# Nanobody designs against an XRE-family regulator

The target is a transcriptional regulator with an XRE-family HTH domain, from Micrococcaceae.

Target sequence: MNGSTPSDPRPSDPPSTARIGQALREARAMEGLSQRIIAELSGISERTLRDIERGSPSPSLGSVLAVAETLGMTLEARR

Starting nanobody, numbered sequentially along the chain: QVQLVESGGGLVQAGGSLRLSCAASGSNFKVLNMGWYRQAPGKQREVVATSDIFDDIIYADSVKGRFTISRDNDKNTVDLQMNNLKPEDTADYYCRAIIRLGSGPVVDYWGQGTQVTVSS

In silico complex, binder last:
Amino acid sequence: MNGSTPSDPRPSDPPSTARIGQALREARAMEGLSQRIIAELSGISERTLRDIERGSPSPSLGSVLAVAETLGMTLEARR
Amino acid sequence: QVQLVESGGGLVQAGGSLRLSCAASGSNFKVLNMGWYRQAPGKQREVVATSDIFDDIIYADSVKGRFTISRDNDKNTVDLQMNNLKPEDTADYYCRAIIRLGSGPVVDYWGQGTQVTVSS
């Protein structure tokens, strides 16, 4: 359950993208790989990778999956 | 199809230096990233230093200022100059390369490792 400030309506809050982005960033960092090389290997821009790692909702699912595949990870829909 | 061969390990006293070398050999490949990783007994393998085709270099915090990685794209080699060695640097050191095979897939290769022992 997400809280909001009393005075502001909250825009959408995509916590799943934040969790996924952090996991991808941590995996990349653990391997000693720069954002630039991962973006190159994944076929996306470095800006898109930065957005993915920060948990932005704007990157396409295809881009997120490409990064995960590059890092030897899978994403699954689970109940 | 591609082999990684490490050399340069050994026994050295604390404060000493060693230089590790790794060469990728084979045919029809391009090295995109090479680096050194290490594993001490009872510990997980960890990154030491990496270098890629964009000249981005990453060092583990524990080795910054003491270790220097260098890459030769013509020879497909990566070297690790290790200065001011400490007993905690004792580990098996592994070369890793991320390699594009021809026009095909990108594949991850690991060497067999070379032991570095730093005595106090």
């Amino acid at each position: 359950m997400n809280g909001s400030t009393p005075s502001d309506p909250r825009p959408s809050d995509p916590p799943s993208t934040a969790r996924i982005g952090q996991a991808l960033r941590e995996a990349r960092a653990m391997e000693g790989l720069s954002q630039r090389i991962i973006a190159e290997l994944s076929g996306i821009s470095e800006r898109t990778l930065r957005d993915i790692e920060r948990g932005s909702p704007s990157p396409s699912l295809g881009s997120v999956l490409a990064v995960a595949e590059t890092l030897g990870m899978t994403l699954e829909a689970r109940r | 199809q591609v082999q990684l061969v490490e050399s340069g390990g050994g026994l050295v006293q604390a404060g000493g230096s060693l230089r590790l070398s790794c060469a990728a050999s084979g045919s029809n490949f391009k090295v995109l990233n090479m680096g050194w990783y290490r594993q001490a007994p009872g510990k997980q393998r960890e990154v030491v230093a990496t270098s890629d085709i964009f000249d981005d270099i990453i060092y583990a915090d524990s080795v910054k200022g003491r270790f220097t990685i260098s890459r030769d794209n013509d020879k497909n080699t990566v070297d690790l100059q290790m200065n001011n060695l400490k007993p905690e640097d004792t580990a098996d050191y592994y070369c890793r390369a991320i390699i594009r095979l021809g026009s095909g897939p990108v594949v991850d290769y690991w060497g067999q490792g070379t032991q570095v022992t730093v005595s106090s």

All structures and binding outcomes here are computer predictions, and none was measured.

## Around target Glu31 and Ser34

Design 1 applied R96H to the starting nanobody, the initial parent, and was predicted to be a far looser binder. Arg96, in the binder's CDR3, had formed a salt bridge with target Glu31, whereas His96 made no lasting contact. Histidine is shorter and mostly uncharged, so it probably could neither reach the carboxylate nor balance its charge.

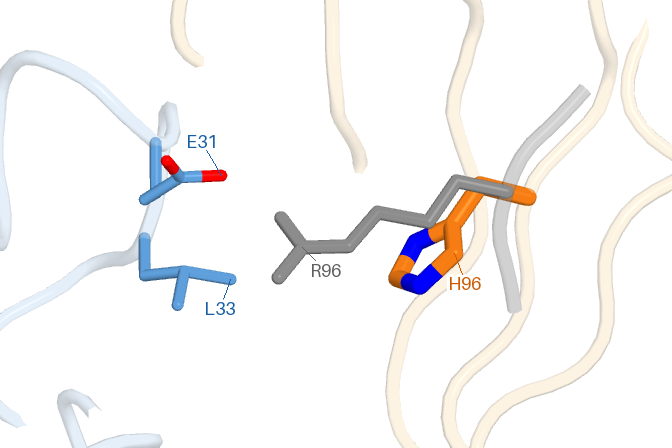
R96H near target Glu31 and Leu33, with the old side chain in gray, the new one in orange and target residues in blue. Only one of the repeated predictions is pictured each time, with dashes for its possible hydrogen bonds; the text counts only contacts that most of the models share.

Design 2 combined L32H and D52E, and its modelled grip was much looser than the parent's. In CDR1, Leu32 had only grazed target Ile37 and Leu41, while His32 lay against target Glu40 and Leu41. In CDR2, Glu52 kept the aspartate's contacts with target Ser34 and Ile37 and added a hydrogen bond to the Ser34 backbone. However, binder Asp56 lost its hold on Ser34, and binder Val47 left target Gly32. The new contacts may have displaced better ones, but neither edit could be blamed alone.

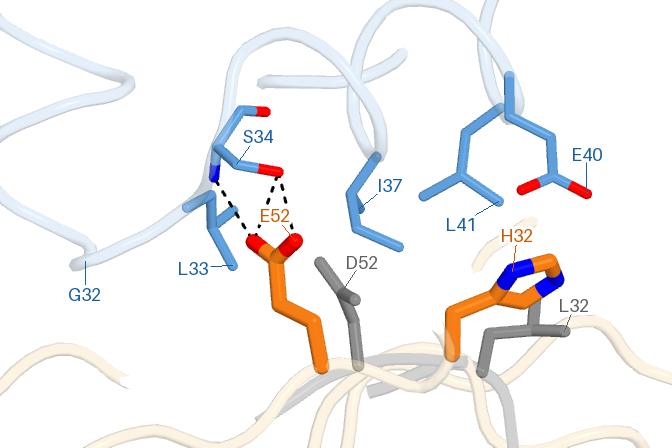
D52E and L32H, with target Gly32, Leu33, Ser34, Ile37, Glu40 and Leu41.

Design 3, D52F, severely impaired predicted binding. The binder's Asp52 had hydrogen-bonded to target Ser34 and rested against target Ile37. The variant could not be placed reliably on the target, so its contacts were unknown. A bulky ring may simply not fit where the small aspartate sat.

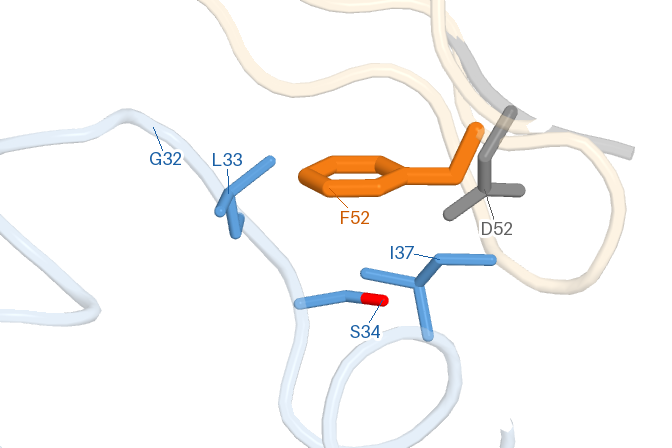
D52F laid onto the parent's pose, with target Gly32, Leu33, Ser34 and Ile37.

Design 4 paired R96A with V106L, and the prediction was a large loss of affinity. Binder Leu106 touched target Leu41 as valine had, but Ala96 gave up the salt bridge to target Glu31. Binder Asp56 also lost its hydrogen bond to target Ser34. Given design 1, the missing arginine was the likelier cause, although V106L was never tested alone.

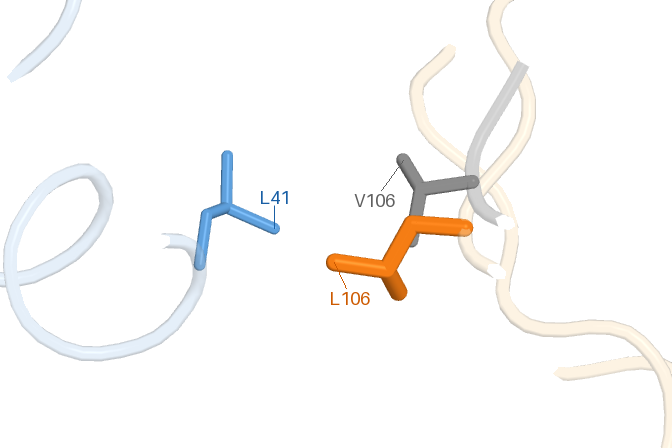
V106L beside target Leu41.

## CDR1, CDR3 and the region of target Leu33 and Leu41

Design 5 carried V31I, and predicted binding was preserved. Neither valine nor isoleucine at this CDR1 position made steady contact with the target, so the extra carbon had little to act on. Binder Tyr37 lost its packing against target Glu31 at no evident cost. The edit was not kept.

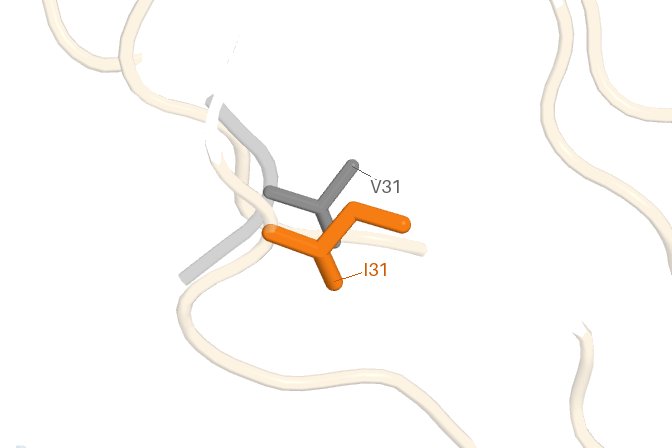
V31I, with no target residue close enough to be drawn.

With K30R, design 6, computed binding went up. Neither the lysine nor the arginine engaged the target, and the changes appeared elsewhere. Binder Asn33 settled against target Ile37, and binder Arg100 met target Leu41 and hydrogen-bonded to its backbone. Meanwhile, binder Asp52 and Asp56 lost their hydrogen bonds to target Ser34. The binder may have been seated slightly differently, though the contacts did not show how this edit would cause that. Design 6 became the parent.

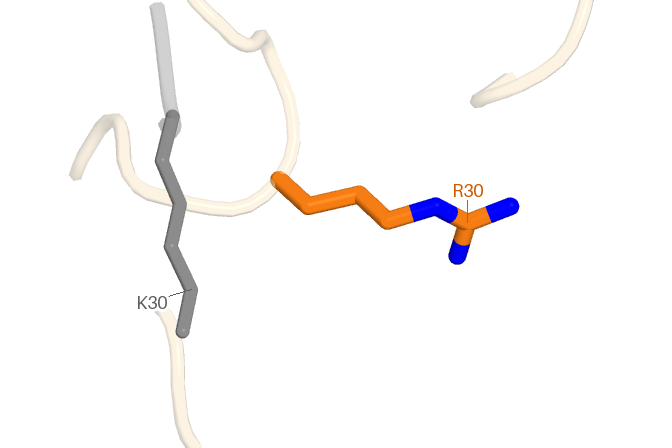
K30R, with no target residue near enough to be shown.

Design 7 added L32Y and D108R, and was predicted to be a tighter binder than its parent. Binder position 32 made no steady contact before or after. Asp108 in CDR3 had made none either, but Arg108 formed a salt bridge with target Glu31 and a hydrogen bond to the backbone of target Thr70. Replacing a negative charge with a long, positive side chain near a glutamate plausibly explained the gain, though the edits were not separated. Both were carried forward in the new parent.

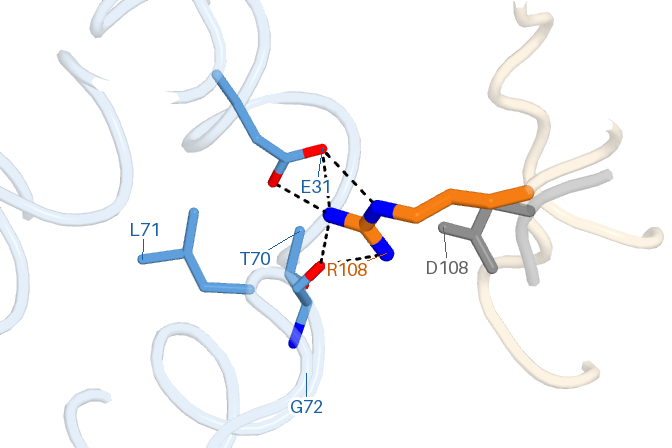
D108R, with target Glu31, Thr70, Leu71 and Gly72.

Design 8 introduced I98L, and its modelled grip was tighter than before. The binder's Ile98 had rested on target Leu33, and Leu98 reached both Leu33 and Leu41. Leucine is the same size as isoleucine but branches farther from the backbone, which apparently suited the space between these hydrophobic side chains. This design became the parent.

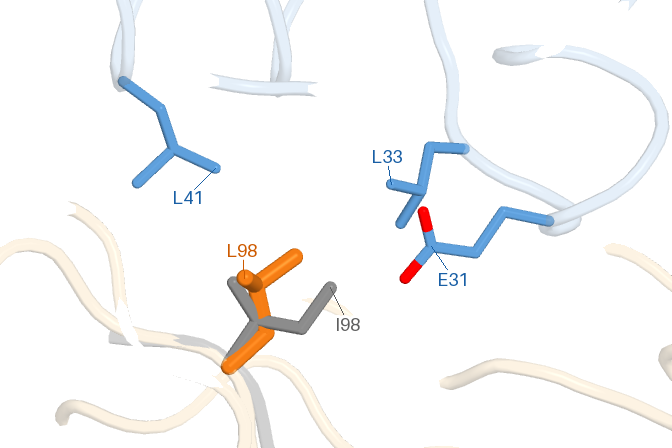
I98L, with target Glu31, Leu33 and Leu41.

Design 9, with R100F and P105T, sharply impaired predicted binding. Binder Phe100 lay against target Leu33, Leu41 and Thr70, but lacked the arginine's hydrogen bond to the Leu41 backbone. Binder Thr105 lost the proline's faint contact with target Glu69. The rest of the interface shifted too: binder Tyr37 and Val47 no longer pressed against target Glu31, although binder Arg96 gained a hydrogen bond to its backbone. The added hydrophobic contact may have come at the expense of the overall fit, but the two edits' effects could not be told apart.

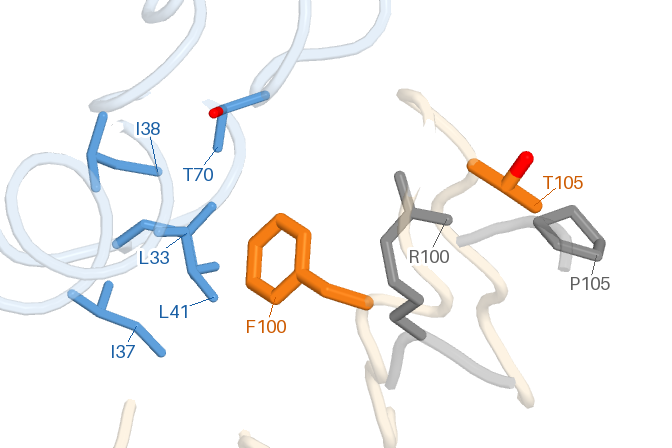
R100F and P105T, with the parent laid onto the new pose and target Leu33, Ile37, Ile38, Leu41 and Thr70 drawn.

Design 10 made T50I and L98P, and a large drop in affinity was predicted. No dependable model of the complex emerged. In the parent, binder Thr50 had hydrogen-bonded to the backbone of target Gly32, which isoleucine's side chain cannot do. Proline at binder position 98 would shorten the reach toward target Leu33 and Leu41 and could distort CDR3. Either edit might have been enough.

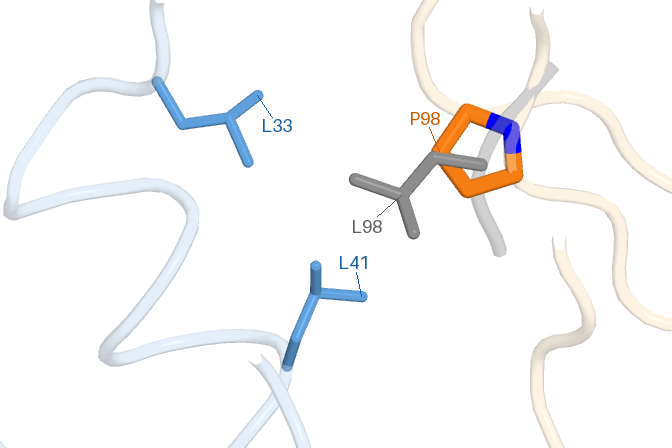
L98P laid onto the parent's pose, with target Leu33 and Leu41.

Design 11 tested L98A, and computed binding was greatly diminished. Binder Ala98 lost the contacts with both target Leu33 and Leu41, and binder Arg108 lost its hydrogen bond to target Thr70. New contacts, including a restored bond from binder Asp52 to target Ser34, did not compensate. Together with design 8, this suggested that position 98 needed enough hydrophobic bulk, suitably shaped, to span the two leucines.

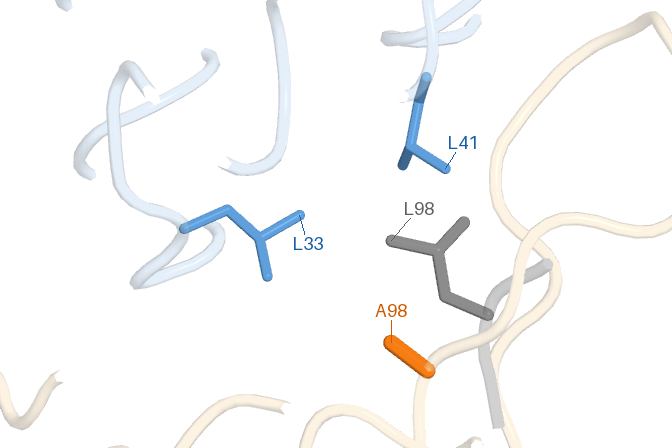
L98A, with target Leu33 and Leu41.

## CDR2 and the edge near target Glu69

With I53E, design 12, predicted binding went down. The binder's Ile53 had only brushed target Ile37. Glu53 sat more fully against it, but brought a negative charge close to target Glu40. Binder Asp56 also lost a salt bridge it had made with target Arg36 in the parent. Repulsion between the glutamates was a likely contributor.

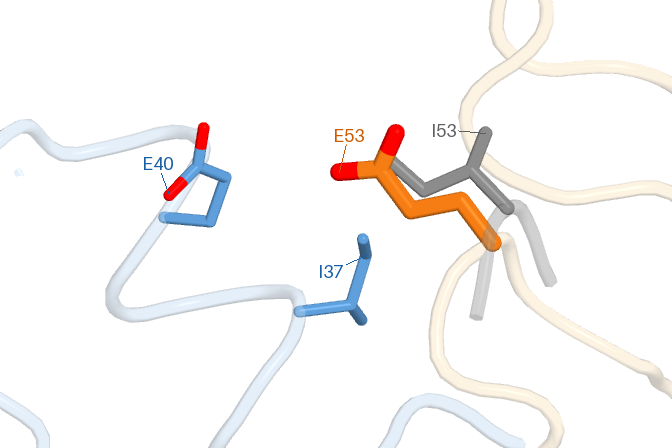
I53E, with target Ile37 and Glu40.

Design 13, P105H, was predicted to bind about as tightly as the parent. Like the proline, the binder's histidine only skimmed target Glu69, consistent with a position at the margin of the interface. It was not adopted.

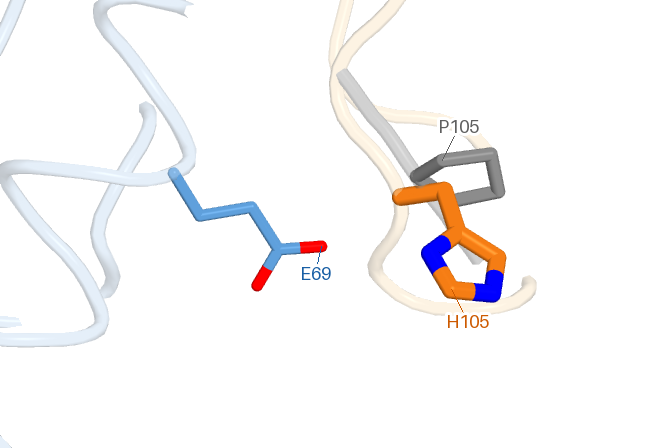
P105H beside target Glu69.

Design 14 carried I58P, and its modelled grip was looser. The binder's Ile58 had covered target Gly32, Leu33 and Ser34, while Pro58 reached only Gly32. Binder Leu98 also lost contact with target Leu41, and the salt bridge from binder Asp56 to target Arg36 disappeared. Proline probably covered too little of this target loop, and may have strained the binder's backbone.

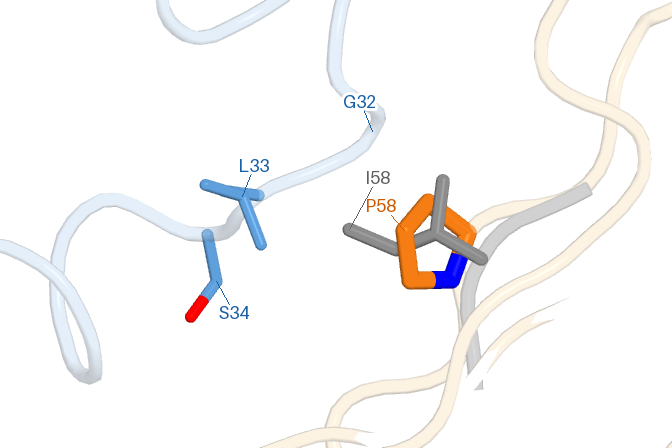
I58P, with target Gly32, Leu33 and Ser34.

Design 15, F54Y, did not move predicted binding. Binder Tyr54 kept the phenylalanine's contacts with target Arg36 and Ile37, and also touched and hydrogen-bonded to target Glu40. An exposed hydrogen bond often gains little because it replaces bonds to water, which may have been the case here. The parent kept Phe54.

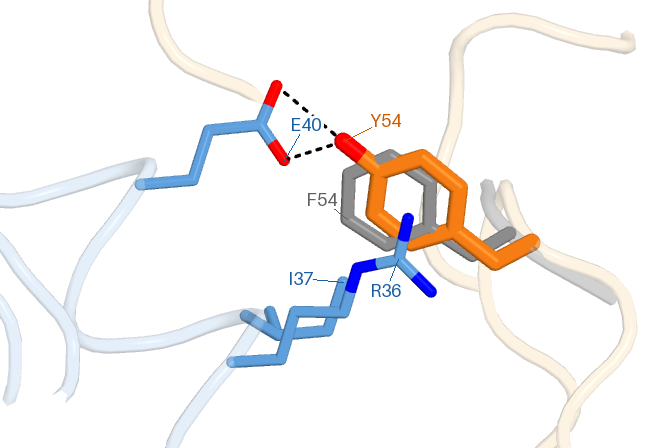
F54Y, with target Arg36, Ile37 and Glu40.

Design 16 made P105W, and the prediction was a loss of affinity. The binder's tryptophan had only the same glancing contact with target Glu69 as proline, so the contacts did not explain the result. Since histidine had been tolerated, the larger ring was a more plausible cause than the loss of proline.

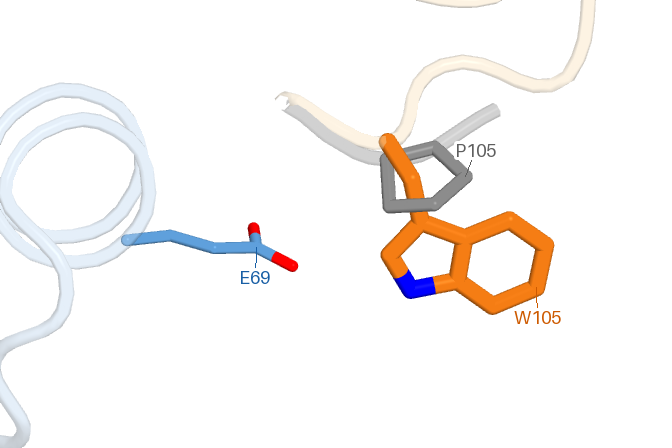
P105W beside target Glu69.

Design 17 tried P105R, and computed binding was preserved. Despite its opposite charge, binder Arg105 did not pair with target Glu69 or make any other steady contact. Binder Arg100 lost its hydrogen bond to target Leu41, suggesting that this bond was dispensable. The parent was unchanged.

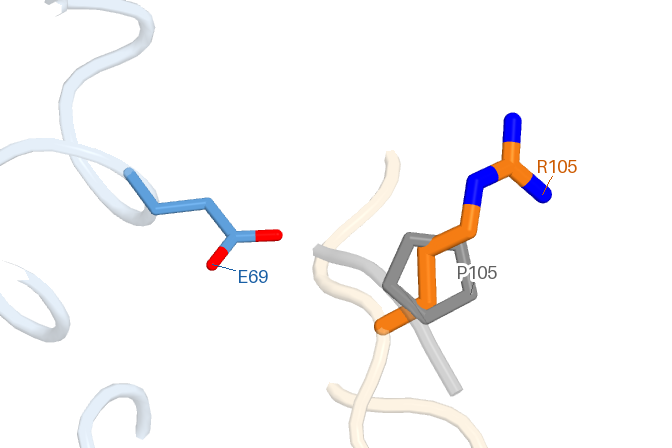
P105R beside target Glu69.

With D56K, design 18, predicted binding stayed flat. The binder gave up Asp56's salt bridge to target Arg36, and Lys56 lay against target Ser34 instead. That bridge seemed to contribute little, or the new contact offset its loss. The edit was not kept.

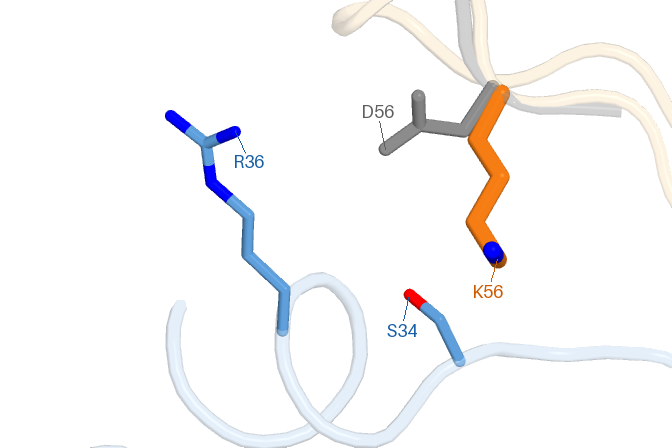
D56K, with target Ser34 and Arg36.

## The resulting interface

The best overall was design 8, carrying K30R, L32Y, I98L and D108R. It was predicted to bind far better than the starting nanobody, with a confidently modelled interface.

Final sequence: QVQLVESGGGLVQAGGSLRLSCAASGSNFRVYNMGWYRQAPGKQREVVATSDIFDDIIYADSVKGRFTISRDNDKNTVDLQMNNLKPEDTADYYCRALIRLGSGPVVRYWGQGTQVTVSS

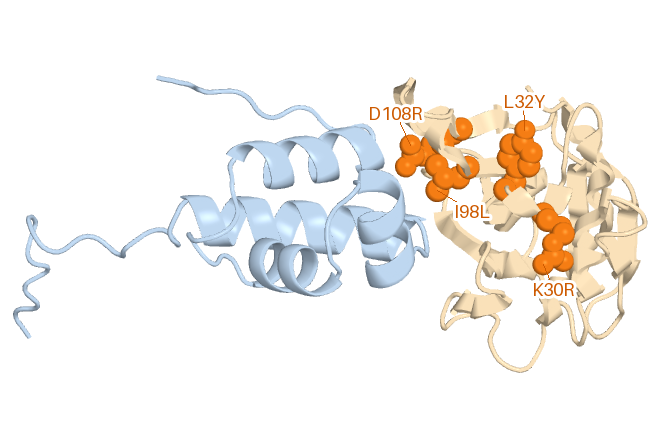
The whole final complex, with the target in pale blue, the binder in pale orange and the side chains that differ from the start as orange spheres.

The predictions favored long, positive side chains facing target Glu31, with arginine at binder position 96 and probably at 108. They also favored leucine at binder position 98, spanning target Leu33 and Leu41, and isoleucine at 58, covering the target's Gly32 to Ser34 loop. Binder Tyr37 and Thr50 hydrogen-bonded to the backbone of target Glu31 and Gly32, respectively, though neither was changed alone. Binder Arg30 helped without touching the target.

Elsewhere on the binder, the predictions favored the small aspartate at 52 and accepted either phenylalanine or tyrosine at 54, against target Arg36 and Ile37. Positions 31 and 56 tolerated the edits tried but gained nothing, as did 105 with histidine or arginine.

The predictions argued against shortening binder residue 96 or 98, a bulky ring at 52, proline at 58, tryptophan at 105, and an acidic residue at 53 near target Glu40. Extra contacts did not by themselves improve predicted binding, particularly when the established ones shifted as they formed.